The binder covers a surface of thioredoxin from Magnetococcaceae where hydrophobic side chains from strands and helices lie among charged residues. All structures and binding effects described here are computed, and none has been measured.

Target sequence: MGYIEDITELQFENRVLDVGQPVLVKFWAEWCGNSRRMIPVLEEVAQQIHPAVQVVRMNIDHSPNLPGRFGVRGVPVFMLFDQGRIRDLRTGVMDEGEFTQWVEALIG

Starting minibinder, 68 residues: MSEAERRARAAAEEIVRKGKEQGLSPEEALVVFQEFLAEEAAKTGSKEYLEELKRIFIELINKYMEEQ

The two are predicted to dock like this:
């Protein structure tokens, strides 16, 4: 039982864009070790920012529209959405303190 | 408009245009952008260009999502 919801590409509009509170989205892929390294970090952050910010993640491995190898090195990506608009994004690995500070600065 | 801003806008617009042409969703285009940003950071030390690139790309993606 965690504070992070797994969503599919088809659920993105309903669970991210049409939501009245801020949503932190992790885009990730199984082929990316850095995405896996961020799992425990995101779990800690999600717990700390609950319930003010929803946290979801979307696996991009199975997108039929992405160019082949171009998506290989593009994750993890974290985006904060608010009222259906992107407030900021960050890429790569962050420790829990860096991540929490980033999110709190945005929701302020 | 600075030269860094002009370069960044041209590059970001091209990425979004190509993503739309390929049928990418806005979130898929964001993945492509992240890869491009990493490549550009490896080629240049211009922090101004890279910051403008991220800012402008976010602007364009928000517009793309509103069009959906």
């Amino acid at each position: 039982m965690g504070y992070i919801e797994d969503i599919t590409e088809l659920q993105f509009e309903n669970r991210v864009l049409d939501v009245g509170q801020p949503v932190l989205v992790k885009f990730w892929a199984e082929w990316c070790g850095n995405s896996r390294r961020m799992i425990p970090v995101l779990e800690e952050v999600a717990q700390q920012i609950h319930p003010a910010v929803q946290v979801v993640r979307m696996n991009i491995d199975h997108s039929p529209n992405l160019p082949g190898r171009f998506g290989v090195r593009g994750v993890p990506v974290f985006m904060l959405f608010d009222q259906g608009r992107i407030r900021d994004l960050r890429t790569g690995v962050m420790d829990e303190g860096e991540f929490t500070q980033w999110v709190e600065a945005l929701i302020g | 408009m600075s030269e860094a801003e002009r370069r960044a806008r041209a590059a970001a617009e091209e990425i979004v245009r190509k993503g739309k042409e390929q049928g990418l969703s806005p979130e898929e285009a964001l993945v492509v952008f992240q890869e491009f940003l990493a490549e550009e950071a490896a080629k240049t030390g211009s922090k101004e260009y890279l910051e403008e690139l991220k800012r402008i790309f976010i602007e364009l993606i928000n517009k793309y999502m509103e069009e959906q």

Initially, the binder's second helix lays Leu30, Val31 and Gln34 against target Met79, Ile60 and Val77, respectively, while its third helix follows the target strand from Arg85 to Leu89. Each mutant is built from, and compared with, the working design, meaning the best design so far. Residues belong to the binder unless assigned to the target.

## Mutant 1

The Q22L/E27L/Q34L/M65V substitutions are predicted to be roughly neutral for affinity. Leu34 adds target Leu89 to the contacts made by glutamine, Leu22 reaches target Phe70, and Leu27 removes a like charge near target Glu9. However, the binder shifts and positions 27 and 65 lose packing partners, which may offset these gains. The starting design is kept.

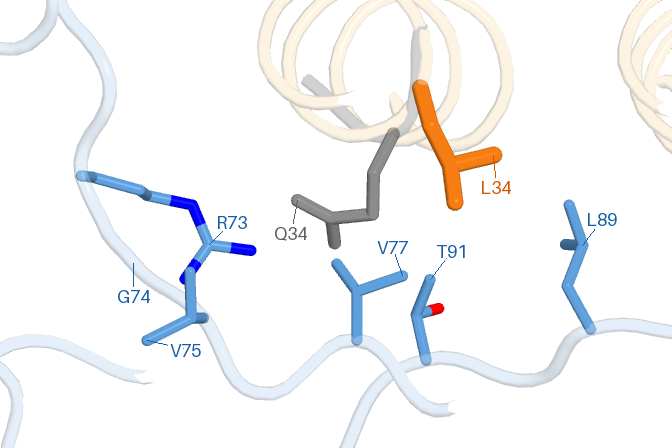
Q34L near target Val77, Leu89 and Thr91, with the old side chain gray, the new one orange and target residues blue. These views use one predicted model apiece and draw its polar contacts as dashes; the text follows the consensus of the predictions, so the two can differ.

## Mutant 2

For this binder, E27K/E28M/L30I/I58G is predicted to hinder binding. The mutant cannot be placed reliably, so its contacts are unknown. One plausible cost is that glycine removes the side chain resting on target Ile86, Asp88 and Leu89 and tends to destabilize helices.

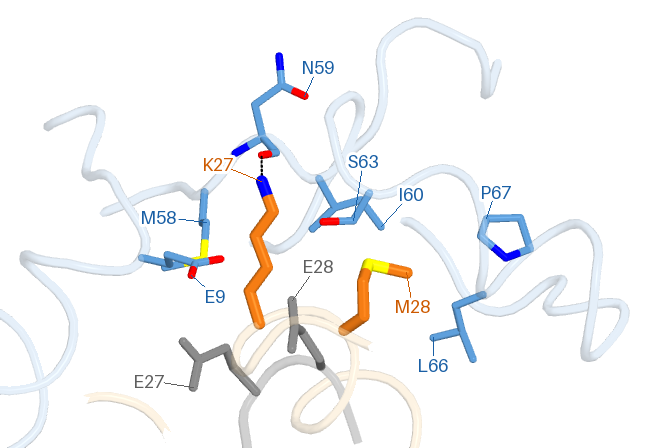
E28M and E27K near target Glu9, Met58, Ser63 and Leu66.

## Mutant 3

Modelled binding by E28Q/Q34N/E35Y/I61L resembles that of the working design, which is retained. Tyr35 spreads across target Trp31, Ile60, Pro67 and neighboring residues, but gives up glutamate's hydrogen bonds to the target backbone. Position 28 also loses its hydrogen bond to target Ser63, so the extra packing may merely compensate.

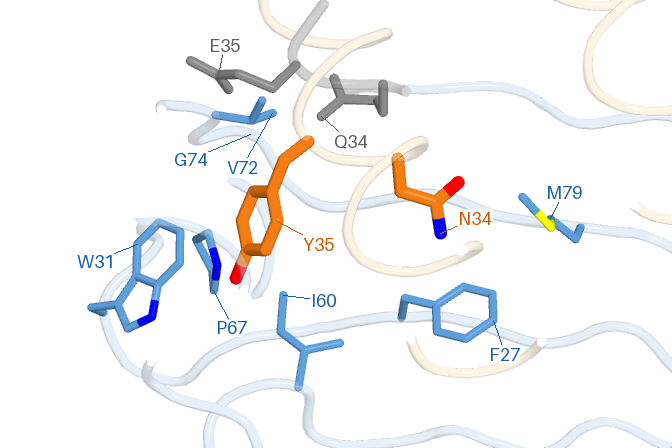
E35Y and Q34N near target Trp31, Ile60, Pro67 and Met79.

## Mutant 4

With G23A/Q34M/E35Q/E66D, the target is expected to find the binder an essentially unchanged partner. Met34 reaches target Met79 and Leu89, and Asp66 forms a salt bridge with target Arg85. Hydrogen bonds from positions 25, 28 and 35 disappear, perhaps cancelling the benefit, and the mutations are not adopted.

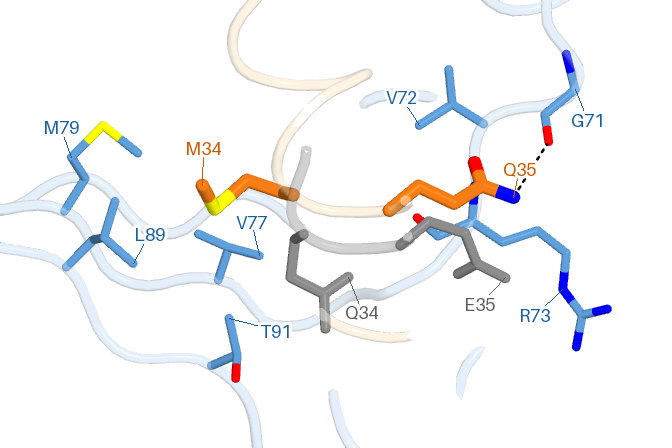
Q34M and E35Q near target Arg73, Met79 and Leu89.

## Mutant 5

The E52F/N62Q substitutions reduce predicted affinity and leave no dependable model of the complex. Glu52 has no stable target contact, whereas Asn62 hydrogen-bonds to the backbone of target Ile86. Glutamine's extra methylene may misplace that amide, although an effect of Phe52 cannot be excluded.

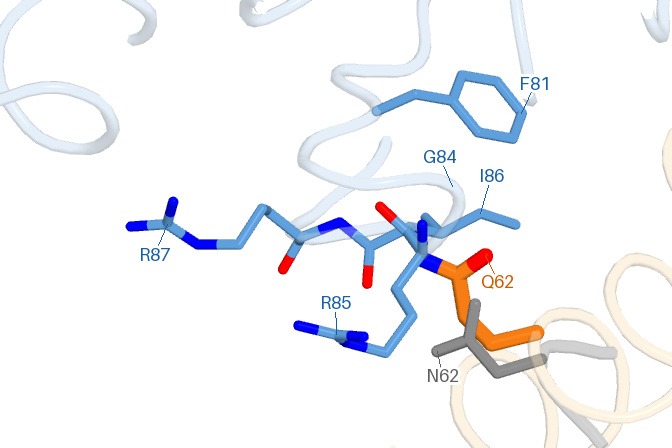
N62Q, overlaid on the earlier design's pose, near target Arg85 and Ile86.

## Mutant 6

V31A/Q34M/L37Y/K63D helps binding in the prediction and becomes the working design. Position 31 exchanges target Ile60 for target Phe70, while Met34 lies against target Val77 and Met79, a nonpolar patch that should suit methionine. Tyr37 only grazes target Thr91, and Asp63 makes no lasting contact. Since Q34M also occurs in the neutral mutant 4, the gain cannot be assigned to it alone.

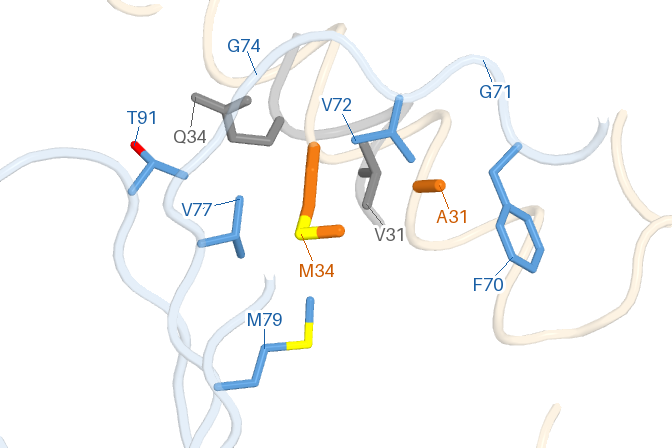
Q34M and V31A near target Phe70, Val77 and Met79.

## Mutant 7

Computed binding by E28P/L30R/Y37F/M65D is close to that of the working design. The binder moves, with Arg30 hydrogen-bonding to the backbone of target Arg69, Asp65 pairing with that arginine's charge, and Phe37 meeting target Leu89. Packing against target Phe12, Phe70 and Val77 is lost in an apparently even exchange, and the working design stands.

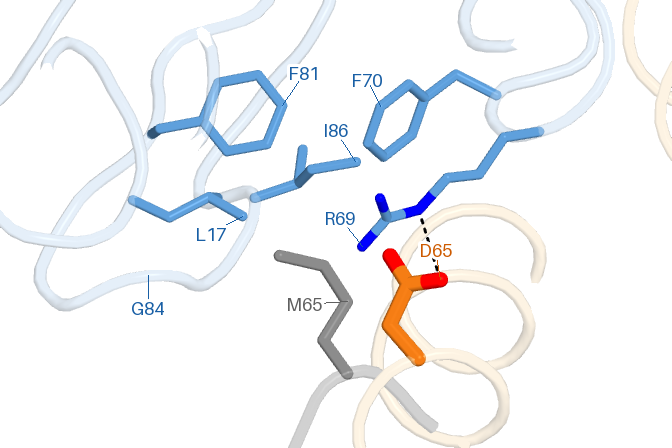
M65D near target Leu17, Arg69 and Phe70.

## Mutant 8

Introducing E28M/K54F/I58V/I61G is expected to make the binder a far looser partner. No reliable arrangement emerges. Phenylalanine cannot reproduce the salt bridge from Lys54 to target Asp88, and the smaller residues at 58 and 61 probably thin the same face of the third helix.

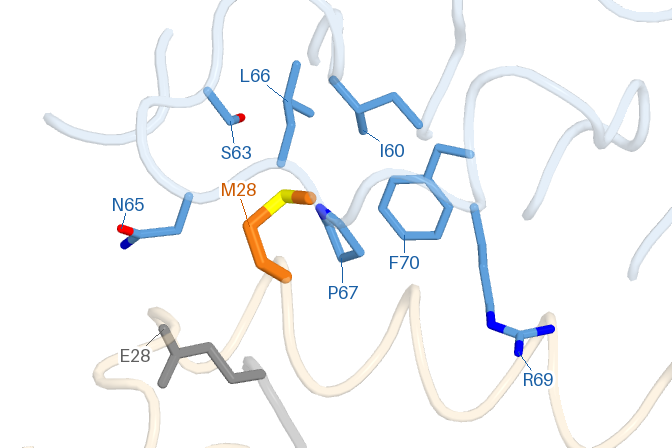
E28M near target Leu66, Arg69 and Phe70.

## Mutant 9

The E27K/E28L/Y37Q/I58V substitutions lower computed affinity, and the binder's placement becomes uncertain. Glu28 and Tyr37 make only marginal contacts beforehand. The likelier causes are therefore the charge reversal at 27, beside target Phe12, and the shortening of Ile58 against the target strand.

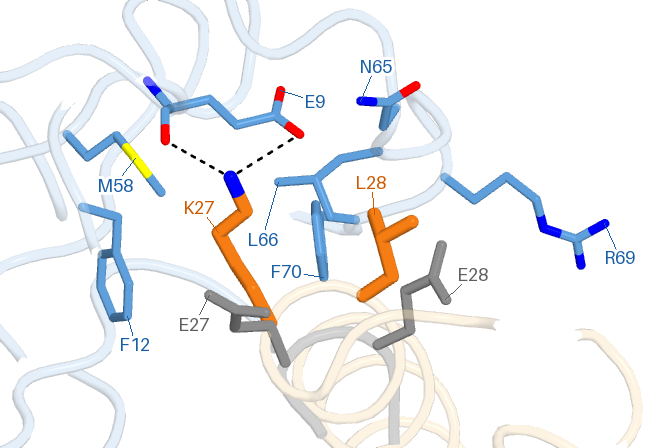
E27K and E28L near target Glu9, Phe12, Arg69 and Phe70.

## Mutant 10

For this binder, E28D/E35I/I58M/N62K greatly hinders predicted binding. Without a trustworthy complex, only the old contacts offer clues. Ile58 and Asn62 both rest on target Ile86, and a lysine at 62 would replace a short amide with a positive charge beside target Arg85, where repulsion is plausible.

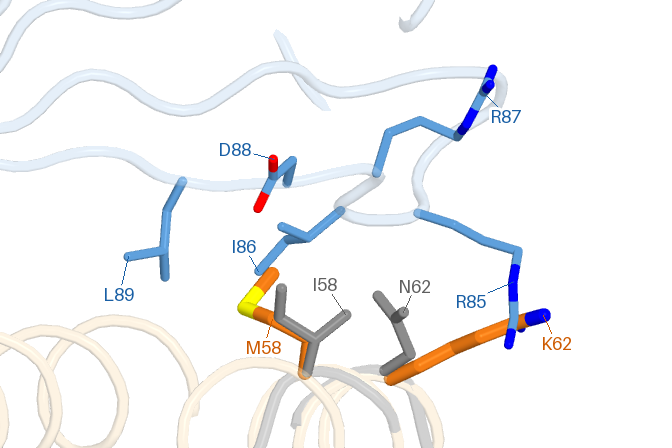
I58M and N62K, overlaid on the earlier design's pose, near target Arg85, Ile86 and Asp88.

## Mutant 11

Modelled binding by F33L/N62F falls far behind that of the working design, with no well-defined complex. Phe33 only brushes target Leu89, while a phenylalanine side chain at 62 cannot hydrogen-bond to target Ile86. Together with the glutamine and lysine results, this suggests a need for asparagine's particular length and polarity, though none of these changes is tested alone.

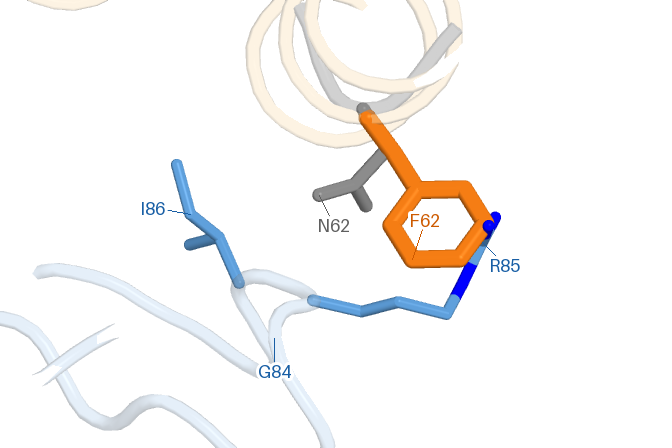
N62F, overlaid on the earlier design's pose, near target Gly84, Arg85 and Ile86.

## Mutant 12

With E27K/I58E/I61L/E66K, the target is predicted to find the binder a much looser partner. The new contacts cannot be established, but electrostatics offers an explanation. Glu58 would bring a negative charge beside target Asp88, and Lys66 would turn a salt bridge with target Arg85 into a pairing of like charges.

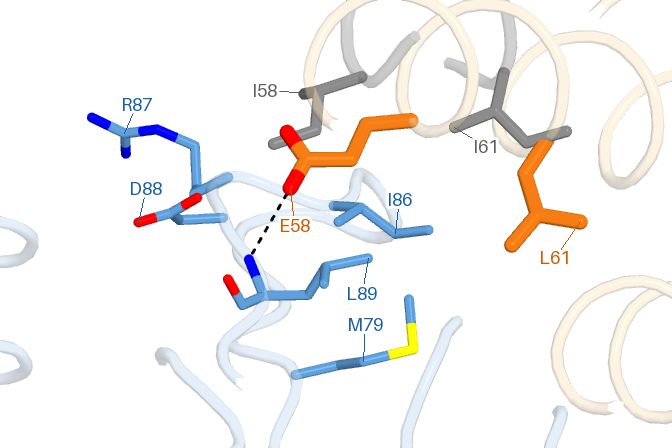
I58E and I61L near target Ile86, Asp88 and Leu89.

## Mutant 13

The A38P/I58L substitutions greatly enhance predicted affinity, and both enter the working design. Leu58 keeps target Ile86 and Asp88 but releases target Leu89. The binder also repositions: Glu27 leaves target Phe12 for Arg69, Leu30 leaves target Met79 for Phe70, and Met34 gains target Gly71.

Like the alanine it replaces, Pro38 has no stable target contact. Proline may reshape the second helix while leucine's different branching lets the third settle differently, but their contributions cannot be separated.

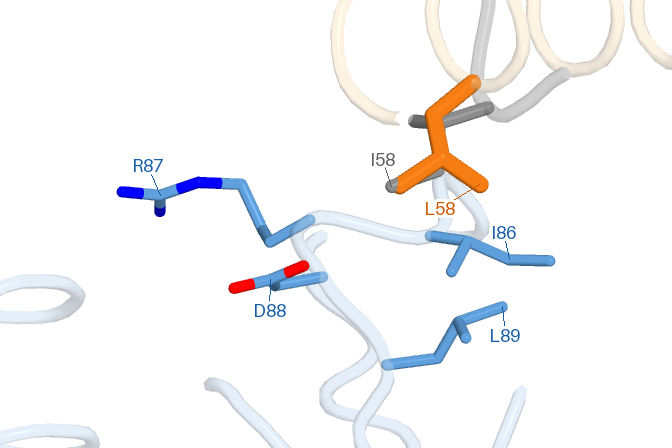
I58L near target Ile86, Asp88 and Leu89.

## Mutant 14

E27D/E28Q/A31N/L58M strongly hinders computed binding and yields no credible placement. Flexible methionine may fit target Ile86 and Asp88 less well than leucine does. Asn31 also adds polar bulk where alanine just skims target Arg69, Phe70 and Gly71, which could crowd the interface.

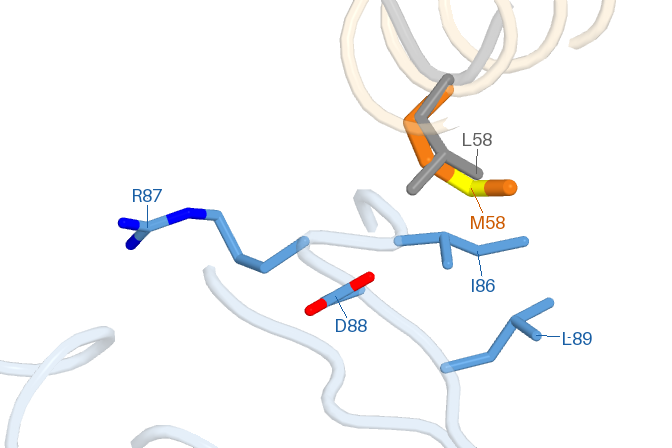
L58M near target Ile86, Arg87 and Asp88.

## Mutant 15

Predicted binding by V16I/E27D/A29L/I61L surpasses that of the working design, and all four mutations are carried forward. Asp27 preserves packing against target Arg69 and Phe70 and adds a salt bridge to that arginine. Leu30 regains target Met79, Leu61 lightly touches target Ile86, and Ile16 and Leu29 have no persistent target contact. The salt bridge is a plausible contributor, although E27D is also present in mutant 14 and so does not ensure a gain.

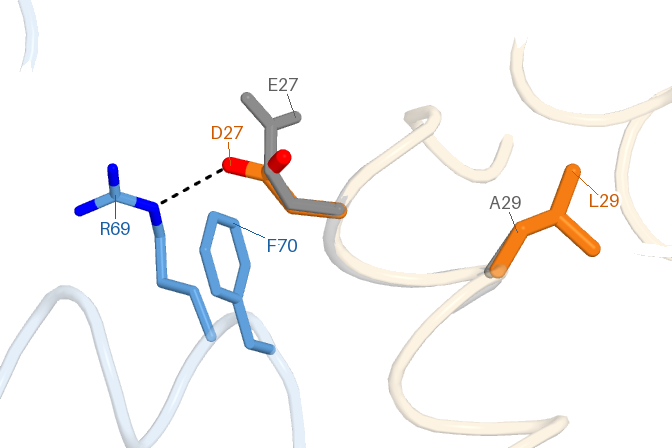
E27D and A29L with target Arg69 and Phe70.

## Mutant 16

Introducing R17K/E52F/L58I/M65F is expected to give the target a far looser partner. Ile58 keeps leucine's contacts and adds target Arg87, while the other new residues make no steady contact. Elsewhere, Leu30 loses target Met79, Asn62 loses packing against target Ile86, and a salt bridge that Asp63 has by now formed with target Arg85 breaks. Isoleucine's β-branch may disturb the seating of the helix, consistent with mutant 13.

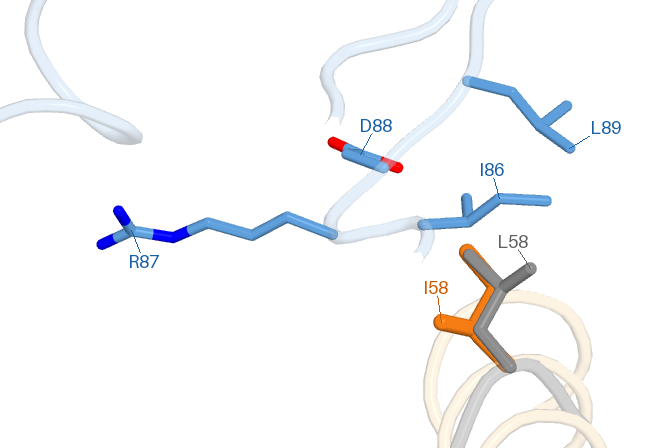
L58I near target Ile86, Arg87 and Asp88.

## Mutant 17

The L58Y/E66V substitutions sharply reduce modelled affinity, leaving the binding mode unresolved. Tyrosine may be too large for leucine's place against target Ile86 and Asp88, and valine cannot maintain the salt bridge from Glu66 to target Arg85.

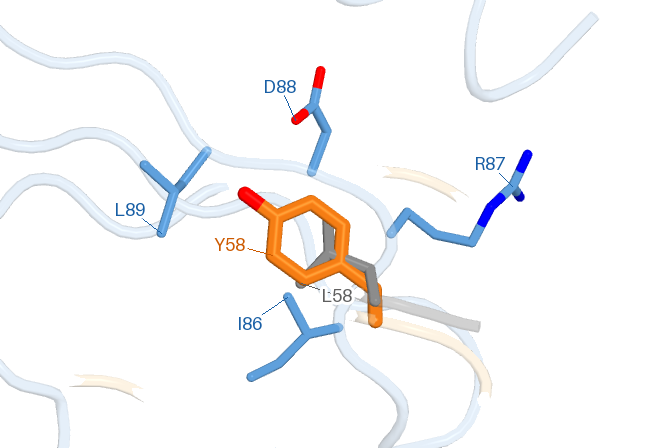
L58Y near target Ile86, Asp88 and Leu89.

## Mutant 18

For this binder, L30F/K54R/E59D/D63E is predicted to hinder binding severely. Phe30 adds target Ile86 and Leu89, and Arg54 reproduces lysine's contacts. However, Glu63 lacks aspartate's salt bridge to target Arg85, Asn62 loses its hydrogen bond to target Ile86, and Asp27 leaves target Phe70. The larger ring may displace these interactions, or the altered acids may weaken the hold near target Arg85. The working design is retained.

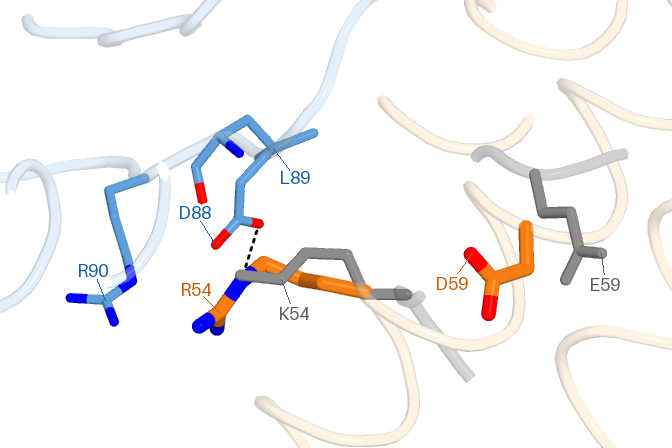
K54R and E59D with target Asp88, Leu89 and Arg90.

## The resulting design and the target's preferences

The best design is mutant 15, which carries V16I/E27D/A29L/V31A/Q34M/L37Y/A38P/I58L/I61L/K63D relative to the start. It is predicted to bind far better than the starting design, and its interface is modelled with confidence.

Final sequence: MSEAERRARAAAEEIIRKGKEQGLSPDELLAVFMEFYPEEAAKTGSKEYLEELKRIFLELLNDYMEEQ

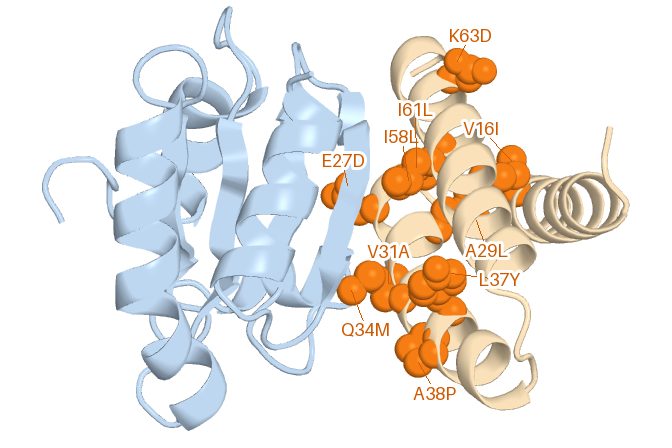
The whole final complex, with the target pale blue, the binder pale orange and side chains that differ from the start as orange spheres.

The predictions favor a binder that holds the target strand from Arg85 to Leu89 with side chains of closely matched size. Lys54 supplies a positive charge for target Asp88 and a hydrogen bond to the backbone of target Leu89. Leu58 provides medium-sized aliphatic packing against target Ile86, and Asn62 offers a short amide to that residue's backbone. The acids Asp63 and Glu66 pair with target Arg85.

On the second helix, the models favor an acid at 27 for target Arg69, leucine at 30 for target Phe70 and Met79, and a flexible nonpolar methionine at 34 for target Gly71, Val77 and Leu89. A small Ala31 and Pro38 accompany the gains, although every mutation is made in combination and individual roles remain inferences.

The predictions argue against replacing Asn62 or Leu58, placing lysine at 27, removing the positive charge at 54, or bringing positive charge near target Arg85. They also give no support to adding bulky hydrophobic contacts at the expense of the hydrogen bonds and salt bridges along the target strand.